# Tuning a minibinder against an S-Ena endospore appendage

The target is an S-Ena type endospore appendage protein from Neobacillus niacini, or possibly one domain of it.

Target sequence: MKVKKKKEKKKPSKTVVSSKICGNILLRDEVTIQEIWQNQISAKSIVDVSVFNSSRSLGEIFVIVNRKGKNPVSFTVPPGNTNSVSVDQVESITVNRMGEGIIEGRFCLDAHFVIFDRKDKK

Starting binder, 73 residues: HPEDEGLSPEEREINRQLRPLLREMQRQFGVLYARYRELRNDPSSTPEQIEAVTQQMVDVVLDYVEVAREIPQ

Predicted starting complex, target first:
Amino acid sequence: MKVKKKKEKKKPSKTVVSSKICGNILLRDEVTIQEIWQNQISAKSIVDVSVFNSSRSLGEIFVIVNRKGKNPVSFTVPPGNTNSVSVDQVESITVNRMGEGIIEGRFCLDAHFVIFDRKDKK
Amino acid sequence: HPEDEGLSPEEREINRQLRPLLREMQRQFGVLYARYRELRNDPSSTPEQIEAVTQQMVDVVLDYVEVAREIPQ
Repeated sequence: MKVKKKKEKKKPSKTVVSSKICGNILLRDEVTIQEIWQNQISAKSIVDVSVFNSSRSLGEIFVIVNRKGKNPVSFTVPPGNTNSVSVDQVESITVNRMGEGIIEGRFCLDAHFVIFDRKDKK
Repeated sequence: HPEDEGLSPEEREINRQLRPLLREMQRQFGVLYARYRELRNDPSSTPEQIEAVTQQMVDVVLDYVEVAREIPQ
């Protein structure tokens, strides 16, 4: 009886490039929207997005993860909380003040780019 | 005005044309957020109503970002 053969897929050559970006969020006065990241590489991307909203903030943070060719992902972060998502094909990330209260927080992004040696659309 | 510091005449004209648009988008977001809060706090709201307002908020922010990228530094 043959053991079912584990089909070993032919692997395309790929390289993963990663970067970590952290920063402060301060939304007050005229500053109600802050773009915290913009993908400037034409490779496929996956970004781990983490947003902290300080317990001292007077409102929620509205986070938008814009994607290439797909609907954006959005979520809110109440004061005193951290929310995180992992999103594919990220084009840009913004944090937005919900309401008129001062918002203080932090963000951390772990961006991963997958680069293939050839034109492999996967 | 401080936002005109170091700008060429062309850059000042771009700033003058785009700044009111950015402020209008911020105003629109504020209106949408108020509606969003009302829907979230109302037990009779449907997920479809909340999703519709959320999509409008997303659209305004994405439009804002596209315009903001055109502002001269």

The target site consists of strands and neighboring loops, where nonpolar I33, F62, I64, P72 and M98 lie among polar residues such as T32, E35, N66 and E91. The binder meets it with helices 1 and 2.

Every structure here is modeled, and every binding outcome is a prediction rather than a measurement. Each variant is built from and compared with the parent sequence, the best design so far.

## F29Y+R40N

The F29Y+R40N variant looks like a better binder than the parent sequence in the model. In helix 1, F29 rests against target F62 and N96. Tyrosine keeps the N96 contact, trades F62 for target T32 and I33, and hydrogen bonds to the backbone of target R97.

N40 gives up the salt bridge to target E60, while binder R37 gains one to target E100. The new contacts may outweigh the loss, though neither mutation is tested alone. Both carry forward.

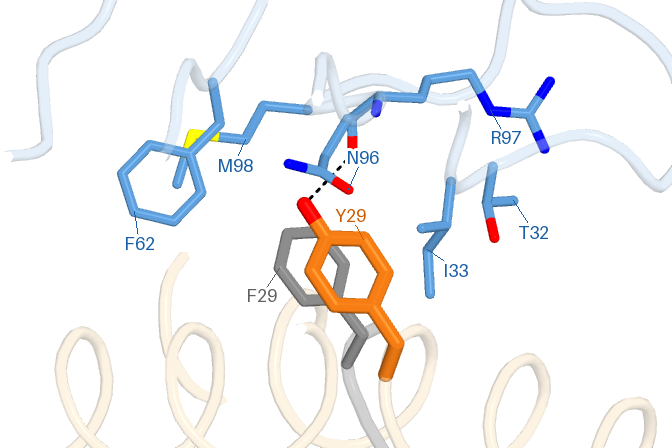
F29Y, with the old side chain gray, the new one orange, and target T32, I33, F62, N96, R97 and M98 blue. Here and below, any dashes link polar atoms that lie close in one sampled model; a bond that most other predictions lack is treated as absent in the text.

## N40R+V67K

According to the structural model, N40R+V67K increases binding. Neither position, in helices 1 and 2 respectively, holds a steady target contact before or after. Elsewhere, binder M25 gains contact with target I33 as Y29 loses it, and binder Q26 recovers its starting hydrogen bond to the backbone of target E30. Added positive charge may suit this glutamate-rich site. Both mutations are kept.

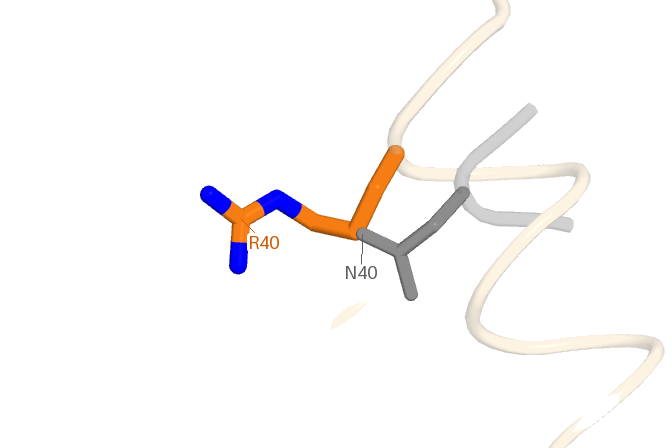
N40R, with no target residue near enough to draw.

## P20A+Y29F

Calculations indicate that P20A+Y29F favors complex formation. Removing the tyrosine hydroxyl costs the hydrogen bond to target R97, but the ring stays against target F62, which binder M57 now also contacts. Position 20 has no steady contact either way, although replacing proline with alanine could stabilize helix 1. This variant becomes the parent sequence.

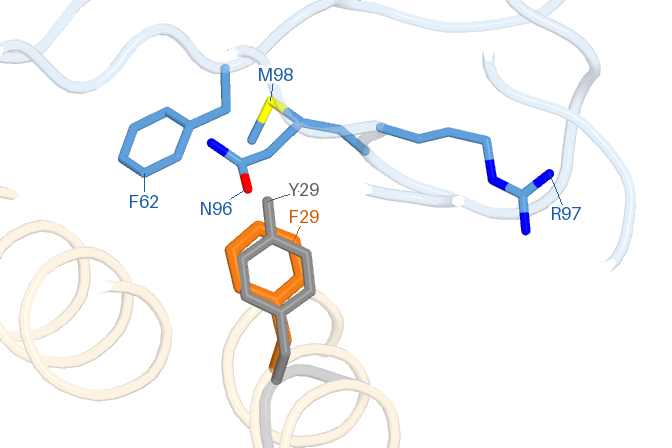
Y29F beside target F62, N96, R97 and M98.

## L22A+A52E

With L22A+A52E, the binder is predicted to engage the target less readily. L22 in helix 1 only grazes target E30 and I33, and alanine loses even that. Position 52 in helix 2 makes no lasting contact in either form. The contacts explain little here, and the parent sequence stays.

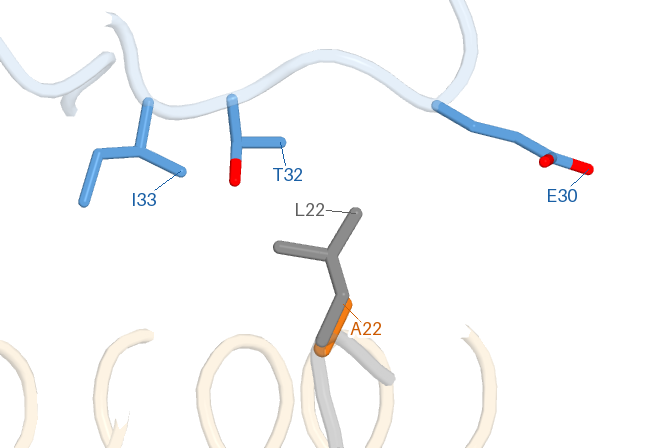
L22A near target E30, T32 and I33.

## Y36W+L62H

The modeled Y36W+L62H variant looks like a worse binder and is dropped. In helix 1, tryptophan keeps tyrosine's contact with target M98 and adds target T76. In helix 2, L62 nestles against target I64, N66 and P72, whereas the more polar histidine merely brushes N66. Lost nonpolar packing is a plausible cause.

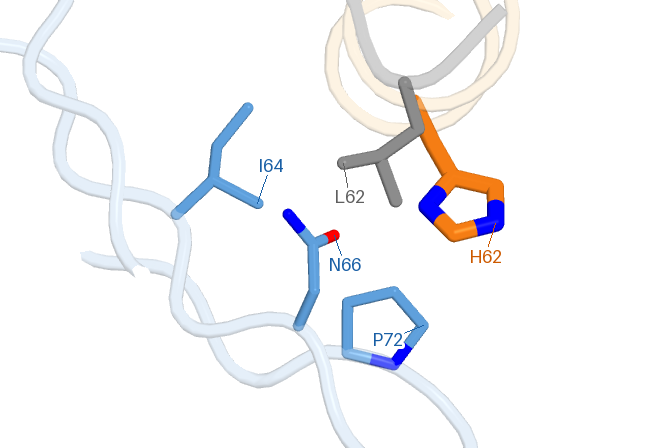
L62H beside target I64, N66 and P72.

## L62W+R69K

In the structural model, L62W+R69K decreases binding sharply. Bulky W62 reaches target N66 and S92 but leaves I64 and P72. R69, also in helix 2, forms salt bridges with target E35 and E91 and leans on Q38, while lysine only skims Q38. Lysine keeps the charge but apparently cannot replace arginine's broad guanidinium group. Neither mutation is kept.

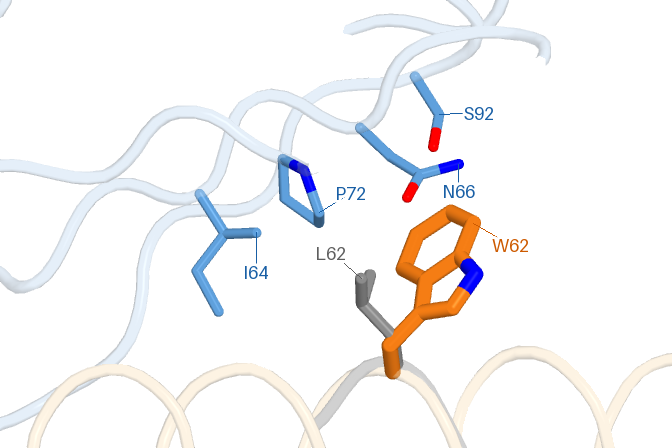
L62W with target I64, N66, P72 and S92.

## L62K+R69V

Calculations indicate that L62K+R69V strongly disfavors complex formation. Charged K62 loses the nonpolar target residues I64 and P72 and hardly meets N66. Short, neutral V69 forfeits the salt bridges. Either loss could contribute, and the parent sequence stands.

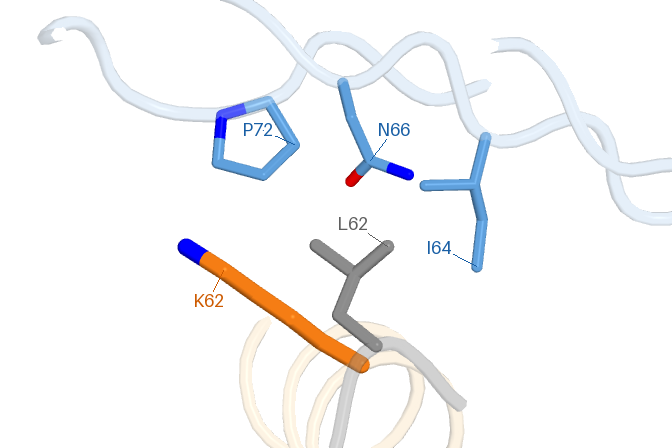
L62K near target I64, N66 and P72.

## V61I+R69D

Carrying V61I+R69D, the binder is expected to bind less readily. In helix 2, isoleucine retains valine's contacts with target I64 and N96 and adds target F62. Aspartate loses the salt bridges and brings negative charge toward target E35 and E91, which probably outweighs any gain in packing. The pair is set aside.

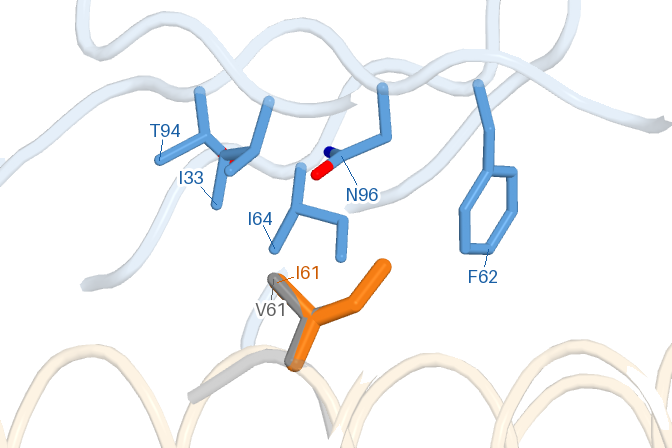
V61I among target I33, F62, I64, T94 and N96.

## Q17R+T54S

The Q17R+T54S variant looks like neither a better nor a worse binder in the model. Position 17 in helix 1 has no steady contact with either side chain. In helix 2, serine lacks threonine's methyl group and loosens contact with target F62, suggesting that this contact contributes little. The parent sequence is retained.

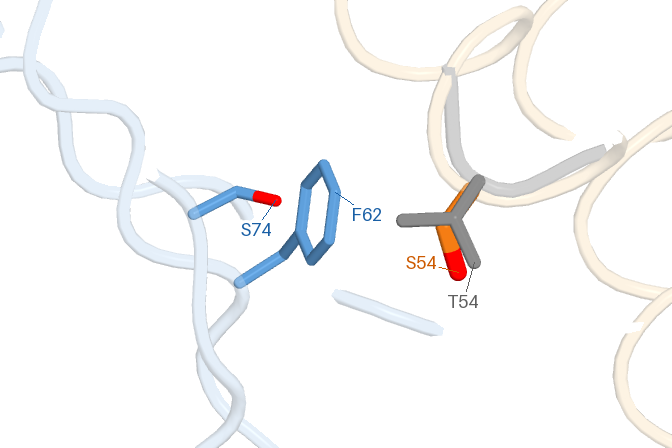
T54S beside target F62 and S74.

## M25L+Y64S

According to the model, M25L+Y64S greatly decreases binding. M25 in helix 1 and Y64 in helix 2 both press against target I33. Leucine preserves that contact, but little serine does not, and binder Q26 loses its hydrogen bond to target T32. Removing the ring may leave target I33 poorly covered. The variant is discarded.

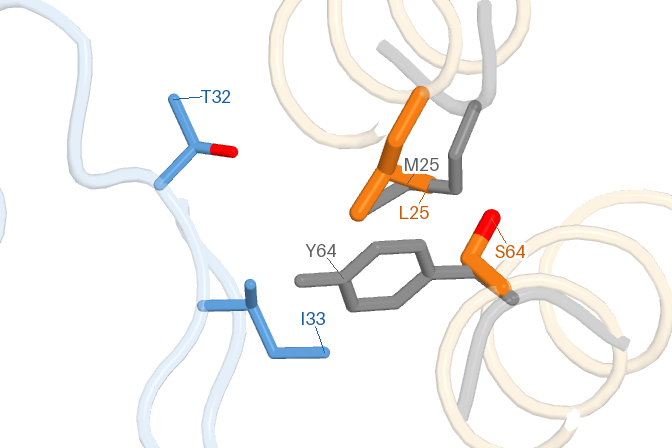
M25L+Y64S around target T32 and I33.

## M25A+L62F

By calculation, M25A+L62F heavily disfavors complex formation. Alanine scarcely reaches target I33, and phenylalanine keeps target N66 but loses I64 and P72, so hydrophobicity alone seems insufficient at binder position 62. Binder Q26 also loses its backbone partner, target E30. Binder L22 and V61 pick up packing against target I33, apparently without compensating. The parent sequence stays.

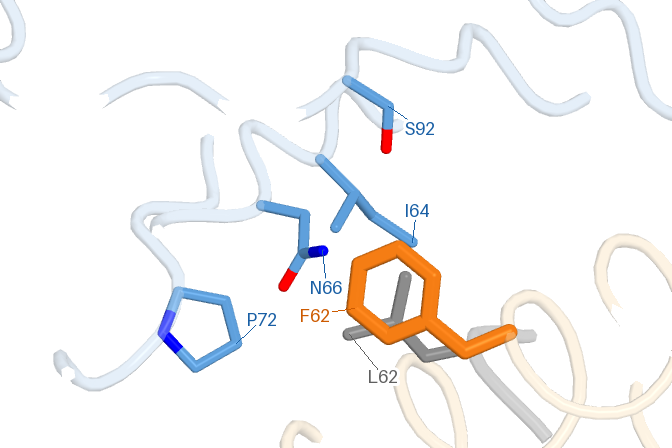
L62F with target I64, N66, P72 and S92.

## Y33E+V65I

With Y33E+V65I, predicted binding is about as before. Y33 in helix 1 lies against target loop residues M98 and G99; glutamate keeps M98 and hydrogen bonds to the G99 backbone. In helix 2, isoleucine firms up valine's faint contact with target I33. The mutations may each be neutral or may cancel, and neither carries forward.

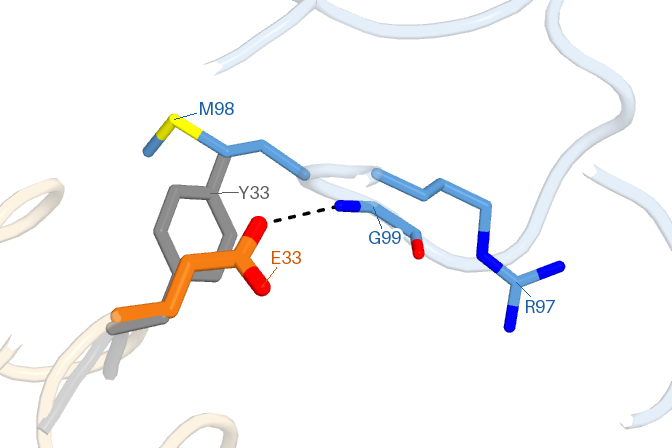
Y33E beside target R97, M98 and G99.

## M57I+Y64F

The M57I+Y64F variant looks like a worse binder in the prediction. These helix 2 positions keep their respective partners, target F62 and I33, but binder F29 shifts from target F62 to N96 and R97. Branched isoleucine may disturb nearby packing, or the tyrosine hydroxyl may matter in a way the contacts do not show. The pair is dropped.

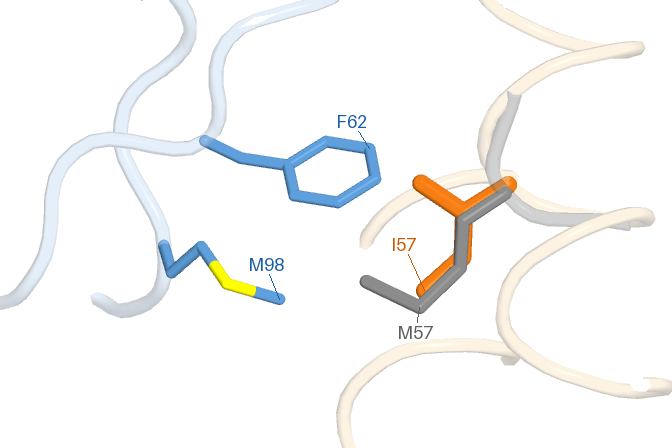
M57I near target F62 and M98.

## L22A+T54V

The structural model has L22A+T54V decreasing binding. Valine contacts target F62 as the similarly shaped threonine does, while alanine again loses light contact with target E30 and I33. Both L22A variants fare worse, hinting that leucine supports the interface edge or the binder's fold. The parent sequence is unchanged.

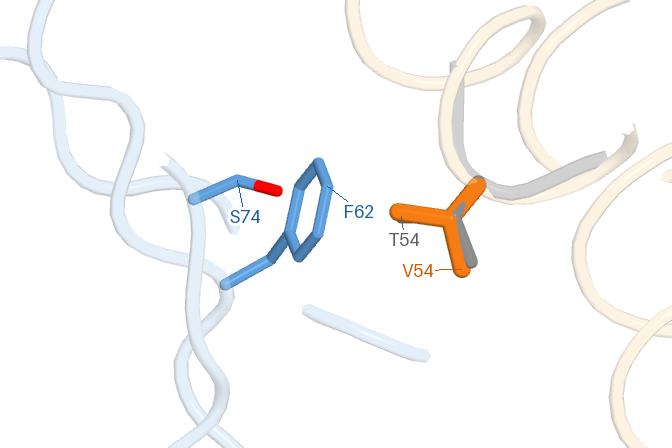
T54V beside target F62 and S74.

## F29N+Y64F

Calculations indicate that F29N+Y64F disfavors complex formation. F64 still meets target I33, but small, polar N29 leaves target F62 for M98. Binder Y33 and Y36 move onto target F62 as T54 and V58 lose it, and binder R40 pairs with target E60. This reshuffling suggests that a ring at position 29 helps seat the helices. Neither mutation is kept.

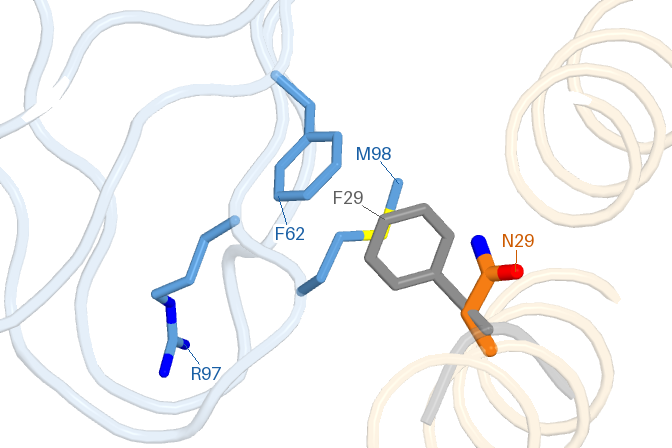
F29N with target F62, R97 and M98.

## Q26H+Y64I

Given Q26H+Y64I, the binder is predicted to bind far less readily. In the parent sequence, Q26 in helix 1 hydrogen bonds to target T32 and the E30 backbone, while Y64 covers target I33. The variant cannot be placed reliably on the target, so its contacts are unknown. Histidine may fail to match glutamine's bonding geometry, and isoleucine may lack tyrosine's reach. The variant is discarded.

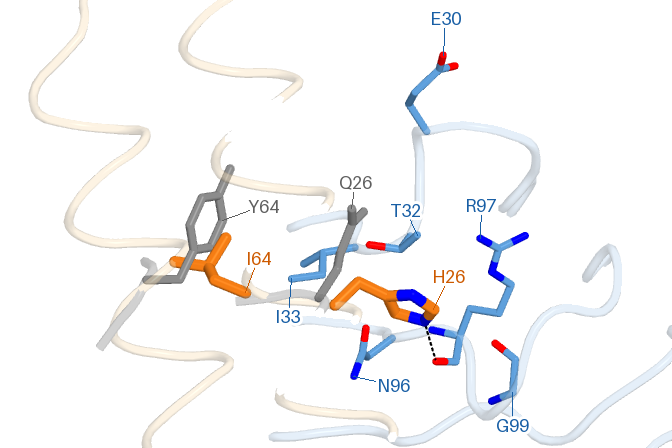
Q26H+Y64I with target E30, T32, I33, N96, R97 and G99.

## The resulting design: P20A+V67K

The best design comes from the P20A+Y29F step.

Final sequence: HPEDEGLSPEEREINRQLRALLREMQRQFGVLYARYRELRNDPSSTPEQIEAVTQQMVDVVLDYVEKAREIPQ

Because positions 29 and 40 revert, it differs from the start only by P20A+V67K. It is predicted to bind far better, with a confidently modeled interface. Neither new side chain steadily contacts the target, so the gain is probably indirect, perhaps through helix stability or charge.

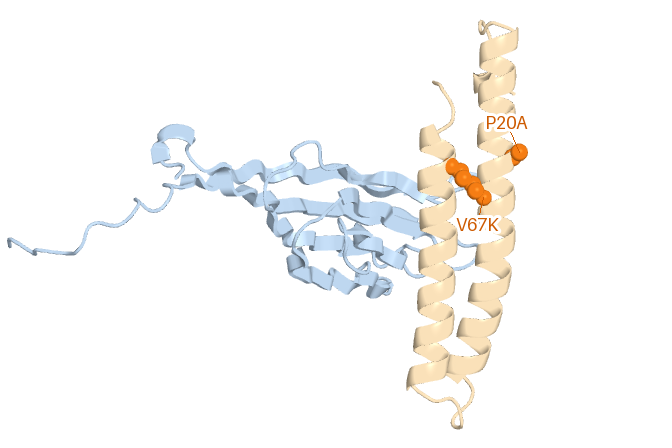
The final complex, with the target pale blue, the binder pale orange, and the P20A and V67K side chains as orange spheres.

## What this target wants from a binder

The predictions favor a nonpolar core, with binder F29, M57 and V58 around target F62, binder V61 and L62 over target I64, and binder M25 and Y64 against target I33. Position 29 appears to want an aromatic ring, 62 a leucine and 64 a tyrosine. Around this core, they favor glutamine at binder position 26 for hydrogen bonds to target E30 and T32, and arginine at 69 for target E35 and E91. Binder Y33 and Y36 cover target M98, while positions 33, 54 and 65 show some tolerance.

Since the mutations come in pairs, these preferences are inferences. The predictions argue against aromatic or charged residues at binder position 62, replacing R69 or Y64 even conservatively, and trimming L22 or M25 to alanine. They favor keeping the interface intact, supported by alanine at 20 and lysine at 67.